The starting design is an 84-residue helical minibinder against a TetR-like C-terminal domain-containing protein from Peptoniphilaceae.

Target sequence: MAAKFILDNKKVVKHMYESDYKVELEKYIFSISGEIMKKYVRRVAVDTKAQEIDITLIAYFYQCALSSSLIQWVATDMKTDPKAITRRIGELMDGNILLSLKRSENLEKFTQNFEIE

Starting design: EEEEEEEDEEIKEAAKEIMELVKEGDLDEGLKVATKAAKNPDNRPILLRYLDELQDEVIDSDDPDNFELFLSITFLLVAIIIFA

The two are predicted to dock like this:
């Protein structure tokens, strides 16, 4: 019962190292990264007049970067210590999402259709 | 009678400890505390909920663009979901 529940859509168990579940794991990490990035970017955007499509584009761009970073970390069996990397990325990227959202206020309206999966 | 409240407070205190370690830049130590707290499978959903609430607090803070802290909490959540 508990093992079946753990293997639900939202939970991935990596005890079968050479199974065919790699694609499902990567899809799960990508999906989580997307939800988390949307929350973060929308919160940063609250006091801005950023265009809605740009909020979506920024969140998607960072979702791709975040998911790739997480996938690589998982692929090393979480043995790589991410502390130094997250600190340096933080030093480089702090405030950059807000800066991007502020740029959106002054850009021409983006009128292309964009669907994110 | 007080033991049930102490257990909930113990998990809540573990989540606070993890957050403080991550705020200090000690993601590795935060991962160790999280892994220890998550050894009991019954604690995993509870710990995940508290950590998700703490992430929301970081996102809702007066300085919401603290990207380093956001990244660190995200790595913790994924680790607990996958291997805690």
């Amino acid at each position: 019962m508990a093992a079946k529940f753990i293997l639900d859509n939202k939970k991935v168990v990596k005890h079968m190292y050479e199974s065919d579940y790699k694609v499902e794991l990567e899809k799960y990490i990508f999906s989580i990264s997307g939800e988390i990035m949307k929350k973060y970017v929308r919160r940063v955007a609250v006091d801005t007049k950023a265009q809605e499509i740009d909020i979506t584009l920024i969140a998607y761009f960072y979702q791709c970067a975040l998911s790739s970073s997480l996938i690589q970390w998982v692929a090393t069996d979480m043995k790589t210590d991410p502390k130094a990397i997250t600190r340096r990325i933080g030093e480089l990227m702090d405030g950059n999402i807000l800066l991007s959202l502020k740029r959106s206020e002054n850009l021409e309206k983006f009128t292309q259709n964009f669907e994110i999966e | 009678e007080e033991e049930e409240e102490e257990e909930d407070e113990e998990i809540k205190e573990a989540a606070k400890e993890i957050m403080e370690l991550v705020k200090e830049g000690d993601l590795d130590e935060g991962l160790k505390v999280a892994t220890k707290a998550a050894k009991n499978p019954d604690n995993r959903p509870i710990l995940l909920r508290y950590l998700d609430e703490l992430q929301d607090e970081v996102i809702d803070s007066d300085d919401p663009d603290n990207f380093e802290l956001f990244l660190s909490i995200t790595f913790l959540l994924v680790a607990i979901i996958i291997f805690a």

The binder's helix 4 supplies most of the interface, laying F67, F70, L71, F75 and I82 along a largely hydrophobic stretch of target helices. Helices 2 and 3 flank it, with salt bridges from binder D26, D56 and D60 to target K83, K39 and R43, respectively.

All structures and outcomes here are computed, with binding judged from modelled complexes rather than measured. Each step mutates the reference, the best design so far. Residues belong to the binder unless marked as the target's.

## Step 1: Two isoleucines

Problem: What does L31I/P64I do to helix 2 and the loop before helix 4?

Solution: The modelled interface holds level, so the reference stays. I31 keeps target W73 and adds P82, while I64 newly reaches target Y40 and R43. Losing D60's salt bridge to target R43 may offset these gains.

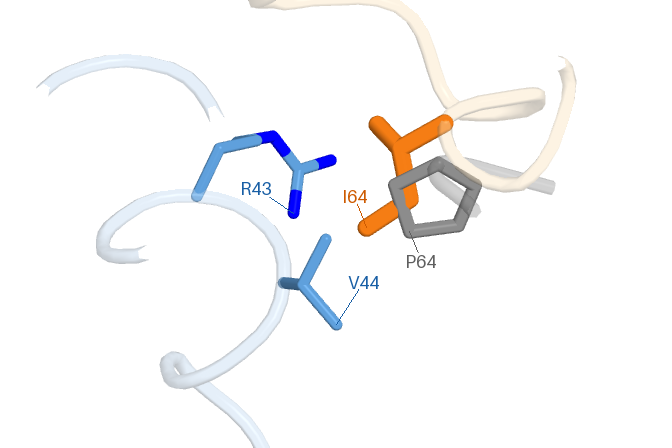
P64I near target R43 and V44, with the old side chain gray, the new one orange and target residues blue. Only one of the repeated predictions is pictured each time, with dashes for its possible hydrogen bonds; only those that persist from model to model count as bonds in the text.

## Step 2: Larger aromatics

Problem: Is there room for L31W/F67Y?

Solution: The pair is predicted to weaken binding and is dropped. L31 lay against target W73, and F67 against target Y40, M93 and I97. The variant cannot be placed reliably, so crowding or a buried hydroxyl is only a guess.

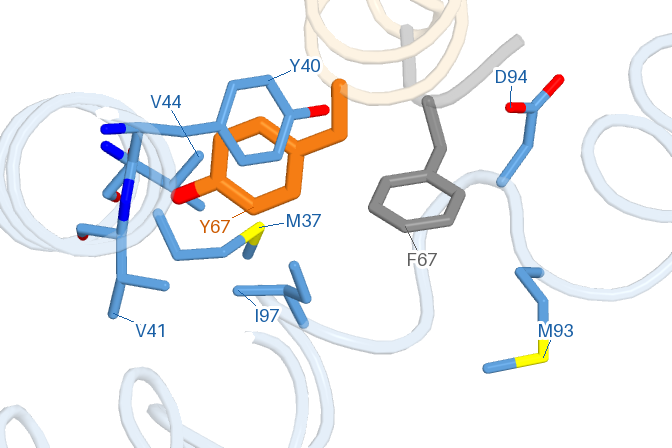
F67Y near target M37, Y40, M93 and I97, with the variant overlaid on the earlier pose.

## Step 3: Neighbours on helix 4

Problem: How does L71V/S72K fare?

Solution: It underperforms in silico and is discarded, with no dependable pose. L71 touched target T86 and I89, and S72 grazed target T86. A long, charged lysine may fit poorly here, but the mutations are not separated.

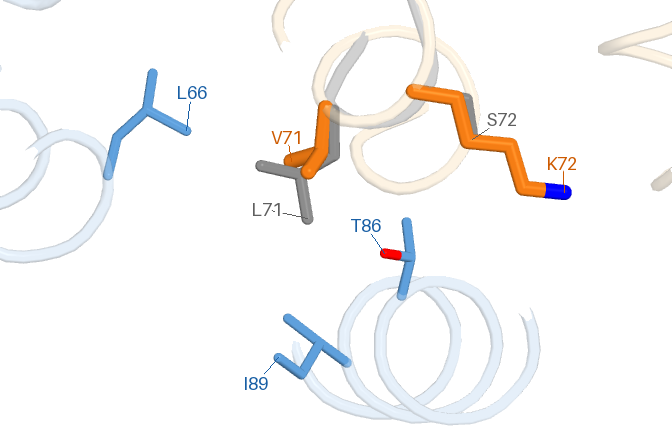
L71V/S72K beside target L66, T86 and I89.

## Step 4: Conservative swaps

Problem: What follows from D52E/F83Y, in helix 3 and the tail?

Solution: This design is expected to be a stronger binder and becomes the reference. D52 brushed target K39 and F83 touched target M78, yet neither replacement holds a steady contact. The contacts leave the gain unexplained.

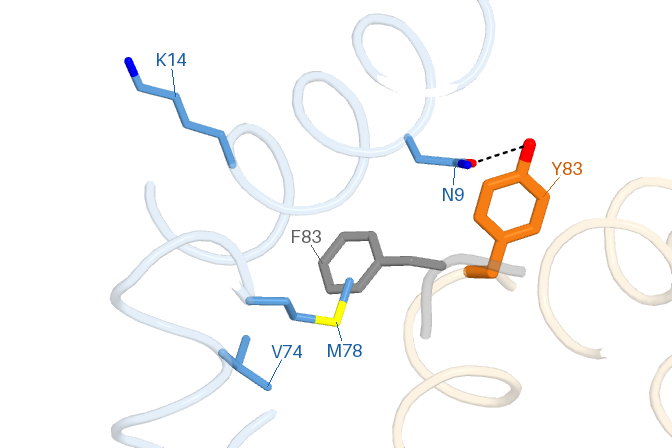
F83Y near target V74 and M78.

## Step 5: The start of helix 4

Problem: What is the effect of N66V/E68D?

Solution: The modelled interface deteriorates sharply, and the reference stands. No reliable pose emerges. Valine cannot reproduce N66's side-chain hydrogen bond to target Y40, and aspartate may be too short to replace E68 against target R87.

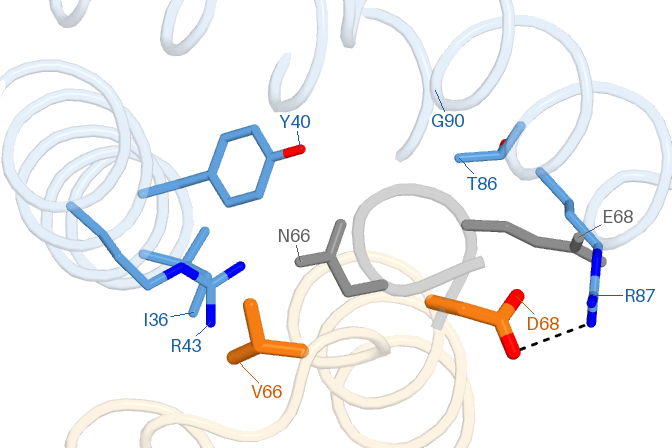
N66V/E68D near target Y40, R43, T86 and R87.

## Step 6: Shifting charges

Problem: How does the binder respond to I59R/E68N?

Solution: It is predicted to bind far more weakly, so neither mutation stays. Its placement is uncertain, but I59 sat among target K39, Y40 and R43, where another positive charge would plausibly be repelled. E68N also removes an acid beside target R87.

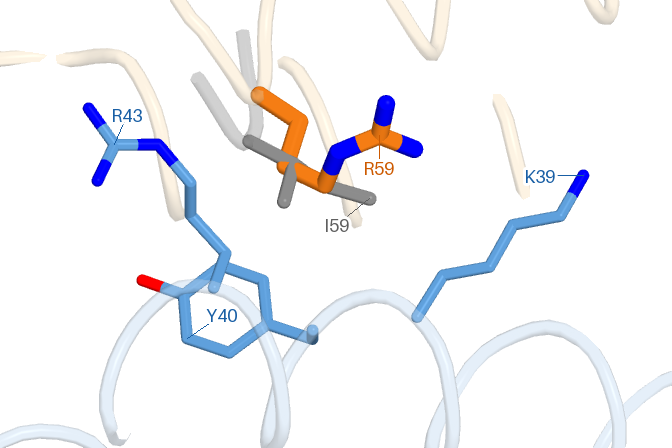
I59R beside target K39, Y40 and R43.

## Step 7: Glutamine and methionine

Problem: What happens with D56Q/F75M, on helices 3 and 4?

Solution: A weaker binder is expected, and the reference is unchanged. Without a trustworthy pose the cause is unclear. Glutamine cannot form D56's salt bridge to target K39, and flexible methionine may poorly replace the ring that met target L70, W73, P82 and T86.

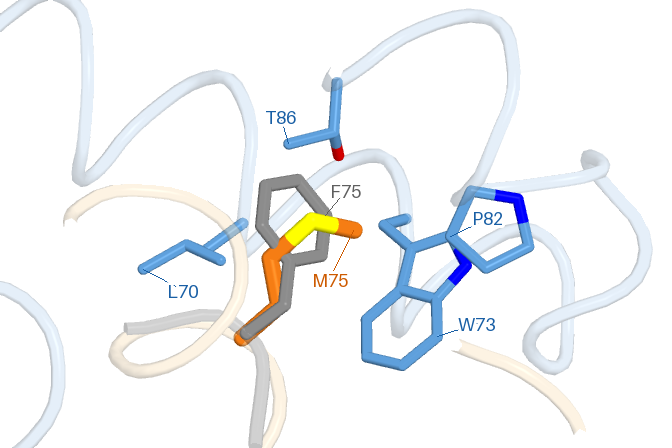
F75M among target L70, W73, P82 and T86.

## Step 8: Glycine and proline

Problem: What does S61G/D65P do to the loop between helices 3 and 4?

Solution: The modelled interface improves, giving a new reference. Neither old residue had a steady partner. Now P65 rests against target Y40 and R43, with a backbone hydrogen bond to that tyrosine, and G61 grazes target R43. Glycine's freedom and proline's rigidity may shape the loop well enough to outweigh the loss of D60's salt bridge.

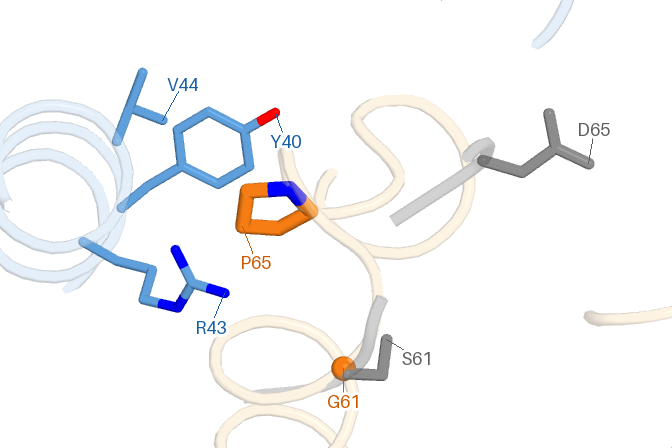
S61G/D65P near target Y40, R43 and V44, with the old binder overlaid on the new pose.

## Step 9: Two acids and a ring

Problem: How does D28T/E68A/F75H compare with the reference?

Solution: It underperforms in silico and is set aside. T28 replaces an awkward charge beside target D81 with a hydrogen bond, but the salt bridges from D28 and E68 to target K83 and R87 disappear. H75 also loses target T86 and brings polarity into a hydrophobic patch. Any of these could contribute.

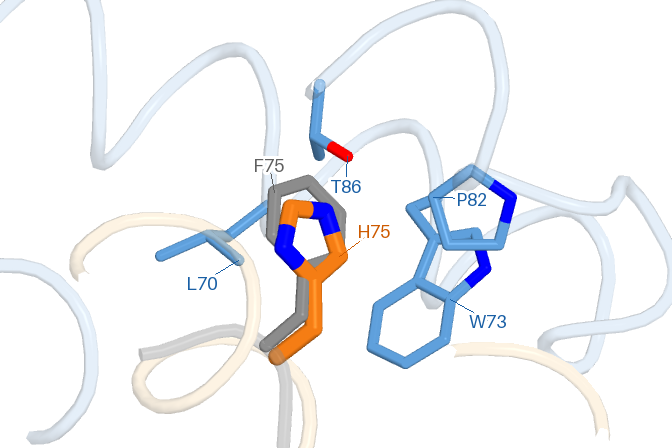
F75H among target L70, W73, P82 and T86.

## Step 10: The C-terminal end

Problem: What comes of I82V/A84S?

Solution: The pair is predicted to strengthen binding and is carried forward. V82 retains target L25, V74 and M78 and adds a backbone hydrogen bond to target Y21. Position 84 still has no steady partner. The smaller valine may let the helix settle closer, though it is not tested alone.

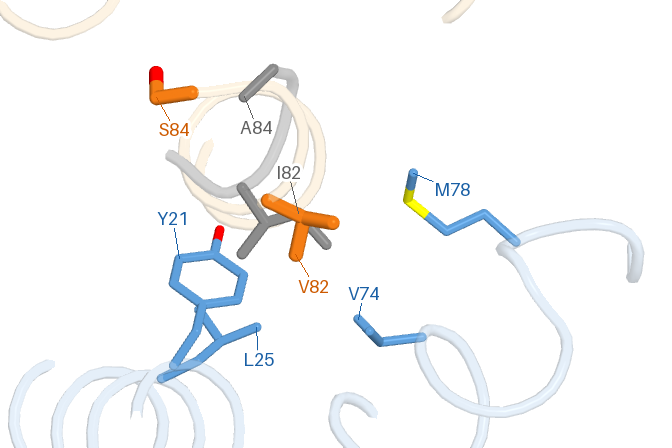
I82V/A84S near target Y21, L25, V74 and M78.

## Step 11: Methionine and tyrosine

Problem: What does D28M/F67Y change?

Solution: The design is expected to be a much weaker binder and is dropped. M28 touches target D81, but both D26 and position 28 lose their salt bridges to target K83. Y67 keeps the old partners and adds target G90. This echoes step 2, hinting that a hydroxyl is unwelcome near target M37 and M93.

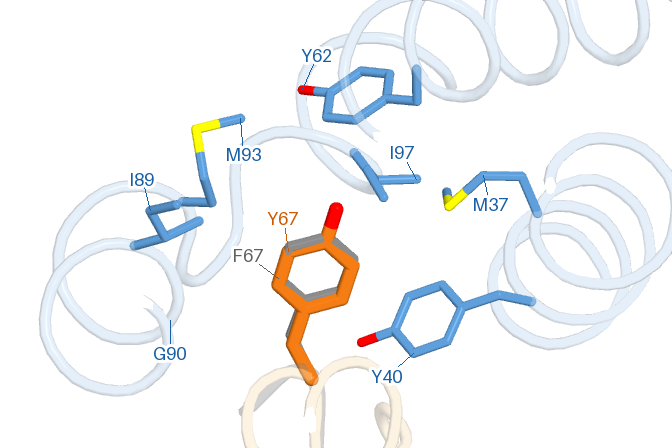
F67Y among target M37, Y40, G90 and M93.

## Step 12: Isoleucine and alanine

Problem: How does L31I/T74A affect helices 2 and 4?

Solution: Predicted binding is about the same, and the reference stays. I31 loosens against target W73 and P82, while A74 keeps target L66 but loses I36 and L70. New contacts elsewhere, including S72's hydrogen bond to target T86, may compensate.

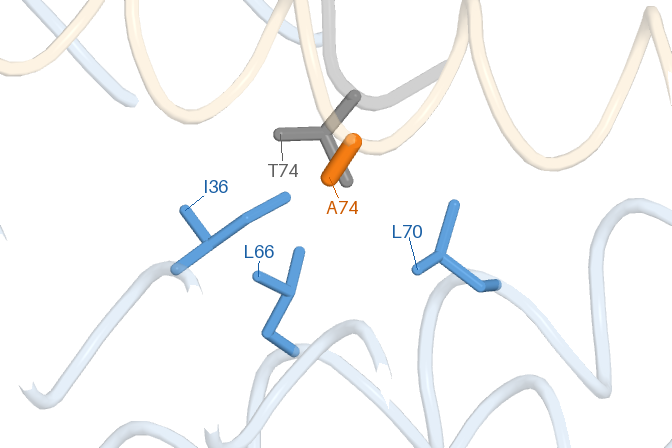
T74A near target I36, L66 and L70.

## Step 13: Smaller side chains

Problem: What does N66S/F70I do at the start of helix 4?

Solution: It outperforms the reference in silico and replaces it. S66 skims target Y40 as N66 did, and I70 keeps that tyrosine while giving up target I36 and M37. Meanwhile G61 gains a backbone hydrogen bond to target R43, which P64 now touches too. Less bulk may help the loop seat itself.

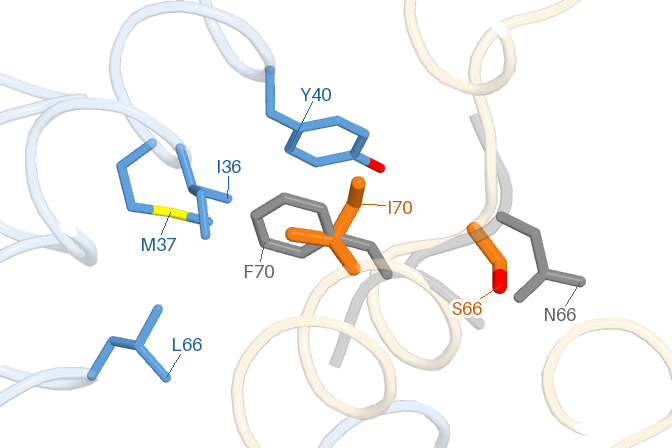
N66S/F70I near target I36, M37, Y40 and L66.

## Step 14: Positions 27 and 70

Problem: What is the result of L27I/I70Y?

Solution: The modelled interface deteriorates badly, so the reference holds. I27 trades target K83 for T86, and D28 loses its salt bridge to that lysine. Y70 reaches target I36 as well as Y40, so a broader contact is no guarantee of a better design.

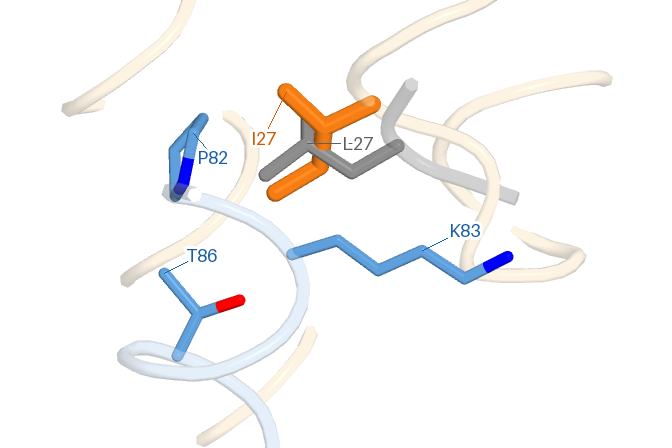
L27I beside target P82, K83 and T86.

## Step 15: Tyrosine and leucine

Problem: How does L27Y/E68L turn out?

Solution: It is predicted to bind much more weakly and is discarded. Y27 loses target P82, and D26's salt bridge to target K83 goes. L68 touches target T86 but cannot pair with target R87. Losing both charge pairs is a plausible cause.

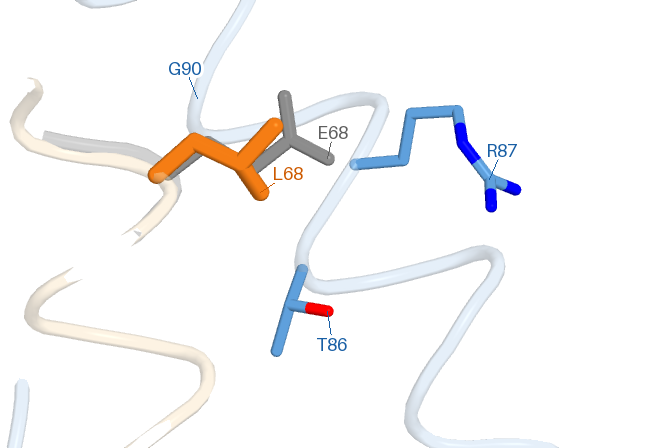
E68L near target T86, R87 and G90.

## Step 16: Three scattered positions

Problem: What does E1S/Q55T/L71V do?

Solution: The trio is predicted to strengthen binding and becomes the reference. Position 1 has no steady partner, and T55 gives up target I36. V71 keeps target T86 and I89 and adds L66, while T74 gains target L70, suggesting a snugger fit. Valine is evidently tolerated here, which casts suspicion on S72K in step 3.

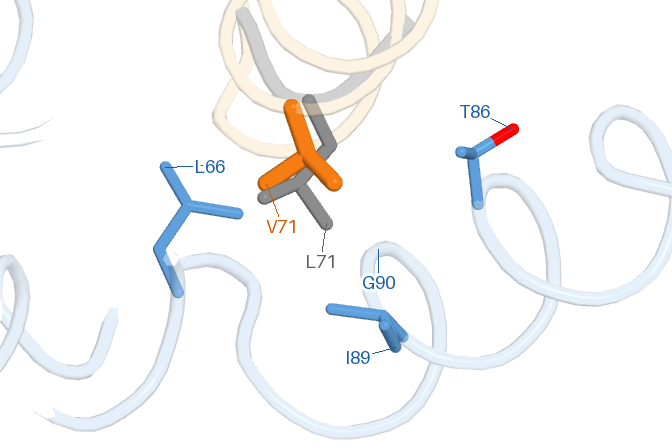
L71V among target L66, T86, I89 and G90.

## Step 17: Glutamate and tryptophan

Problem: What does I59E/D63W do to helix 3 and the following loop?

Solution: Predicted binding weakens greatly, and neither mutation is kept. E59 retains target K39 and hydrogen bonds to the backbone of target Y40, but loses I59's contacts with target R43. W63, like D63, only grazes that arginine. Together with step 6, this suggests position 59 prefers a hydrophobic side chain to either charge.

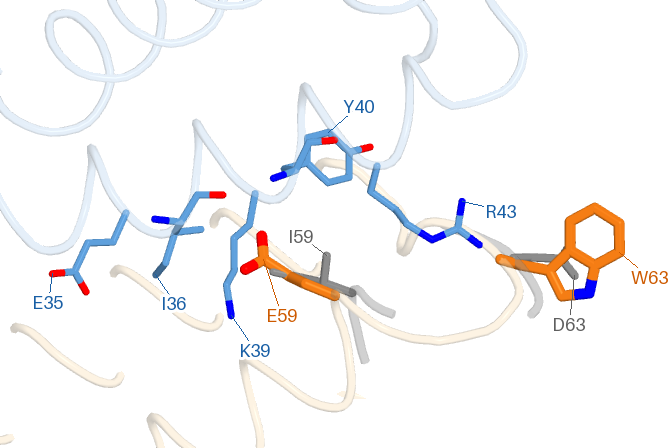
I59E/D63W near target K39, Y40 and R43.

## Step 18: Polar residues on helix 4

Problem: How does L77N/A79S compare?

Solution: The modelled interface is essentially unchanged, and the reference remains. N77 touches target I32 just as leucine did, while S79 meets target W73 more lightly than alanine. Both positions seem to tolerate some polarity.

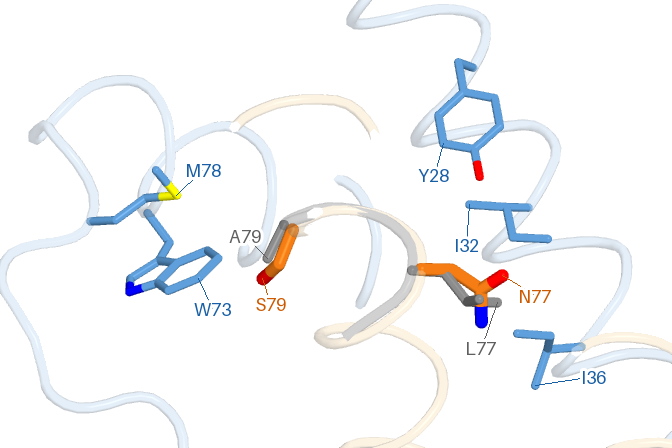
L77N/A79S near target Y28, I32, W73 and M78.

## Step 19: Leucine and serine

Problem: What does R44L/A79S do across helices 3 and 4?

Solution: It performs on par with the reference in silico and is not adopted. Position 44 has no steady target contact either way, and S79 again only brushes target W73, apparently at little cost.

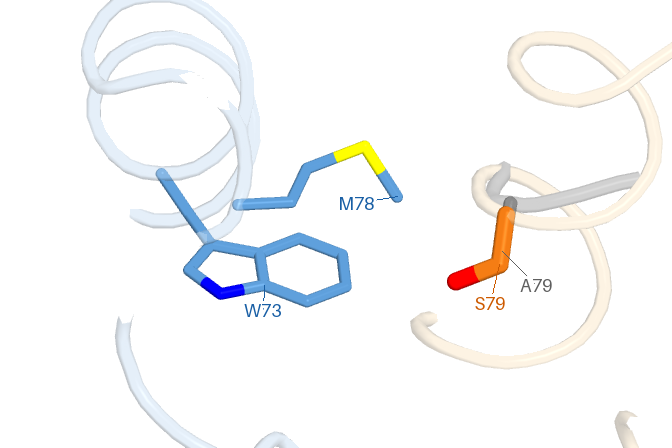
A79S beside target W73 and M78.

## The resulting design

The best design is the one from step 16. It carries E1S/D52E/Q55T/S61G/D65P/N66S/F70I/L71V/I82V/F83Y/A84S and is predicted to bind far more tightly than the start, with a confidently modelled interface.

Final design: SEEEEEEDEEIKEAAKEIMELVKEGDLDEGLKVATKAAKNPDNRPILLRYLEELTDEVIDGDDPPSFELIVSITFLLVAIIVYS

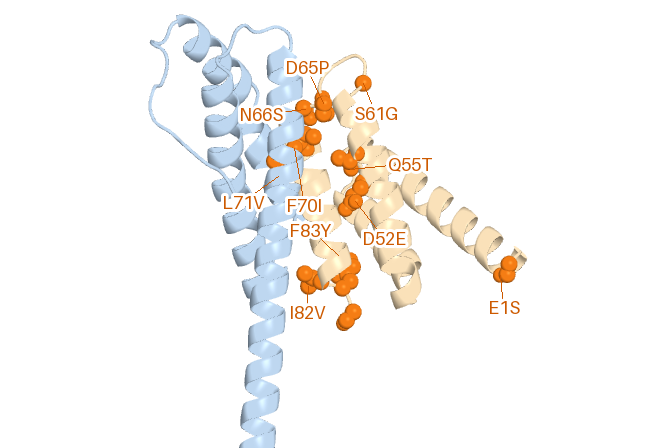
The whole final complex, with the target pale blue, the binder pale orange and side chains that differ from the start as orange spheres.

## What this target wants

Since mutations always came in groups, these preferences are inferences. The predictions favor a hydrophobic face on helix 4, with phenylalanine at 67 against target M37, Y62 and M93, and at 75 against target L70 and W73. Compact, branched residues suit 70, 71 and 82, facing target Y40, I89 and L25, respectively.

Around target Y40 and R43, they favor hydrophobic I59 and a loop containing G61 and P65 that offers backbone hydrogen bonds. At the edges, they favor L27 against target P82, and acids facing basic residues: D26 and D28 at target K83, D56 at target K39, and E68 at target R87.

The modelled results argue against replacing L27, E68 or F75, and against a charge at 59, tyrosine at 67 or 70, or lysine at 72. Positions 44, 74, 77 and 79 appear more forgiving.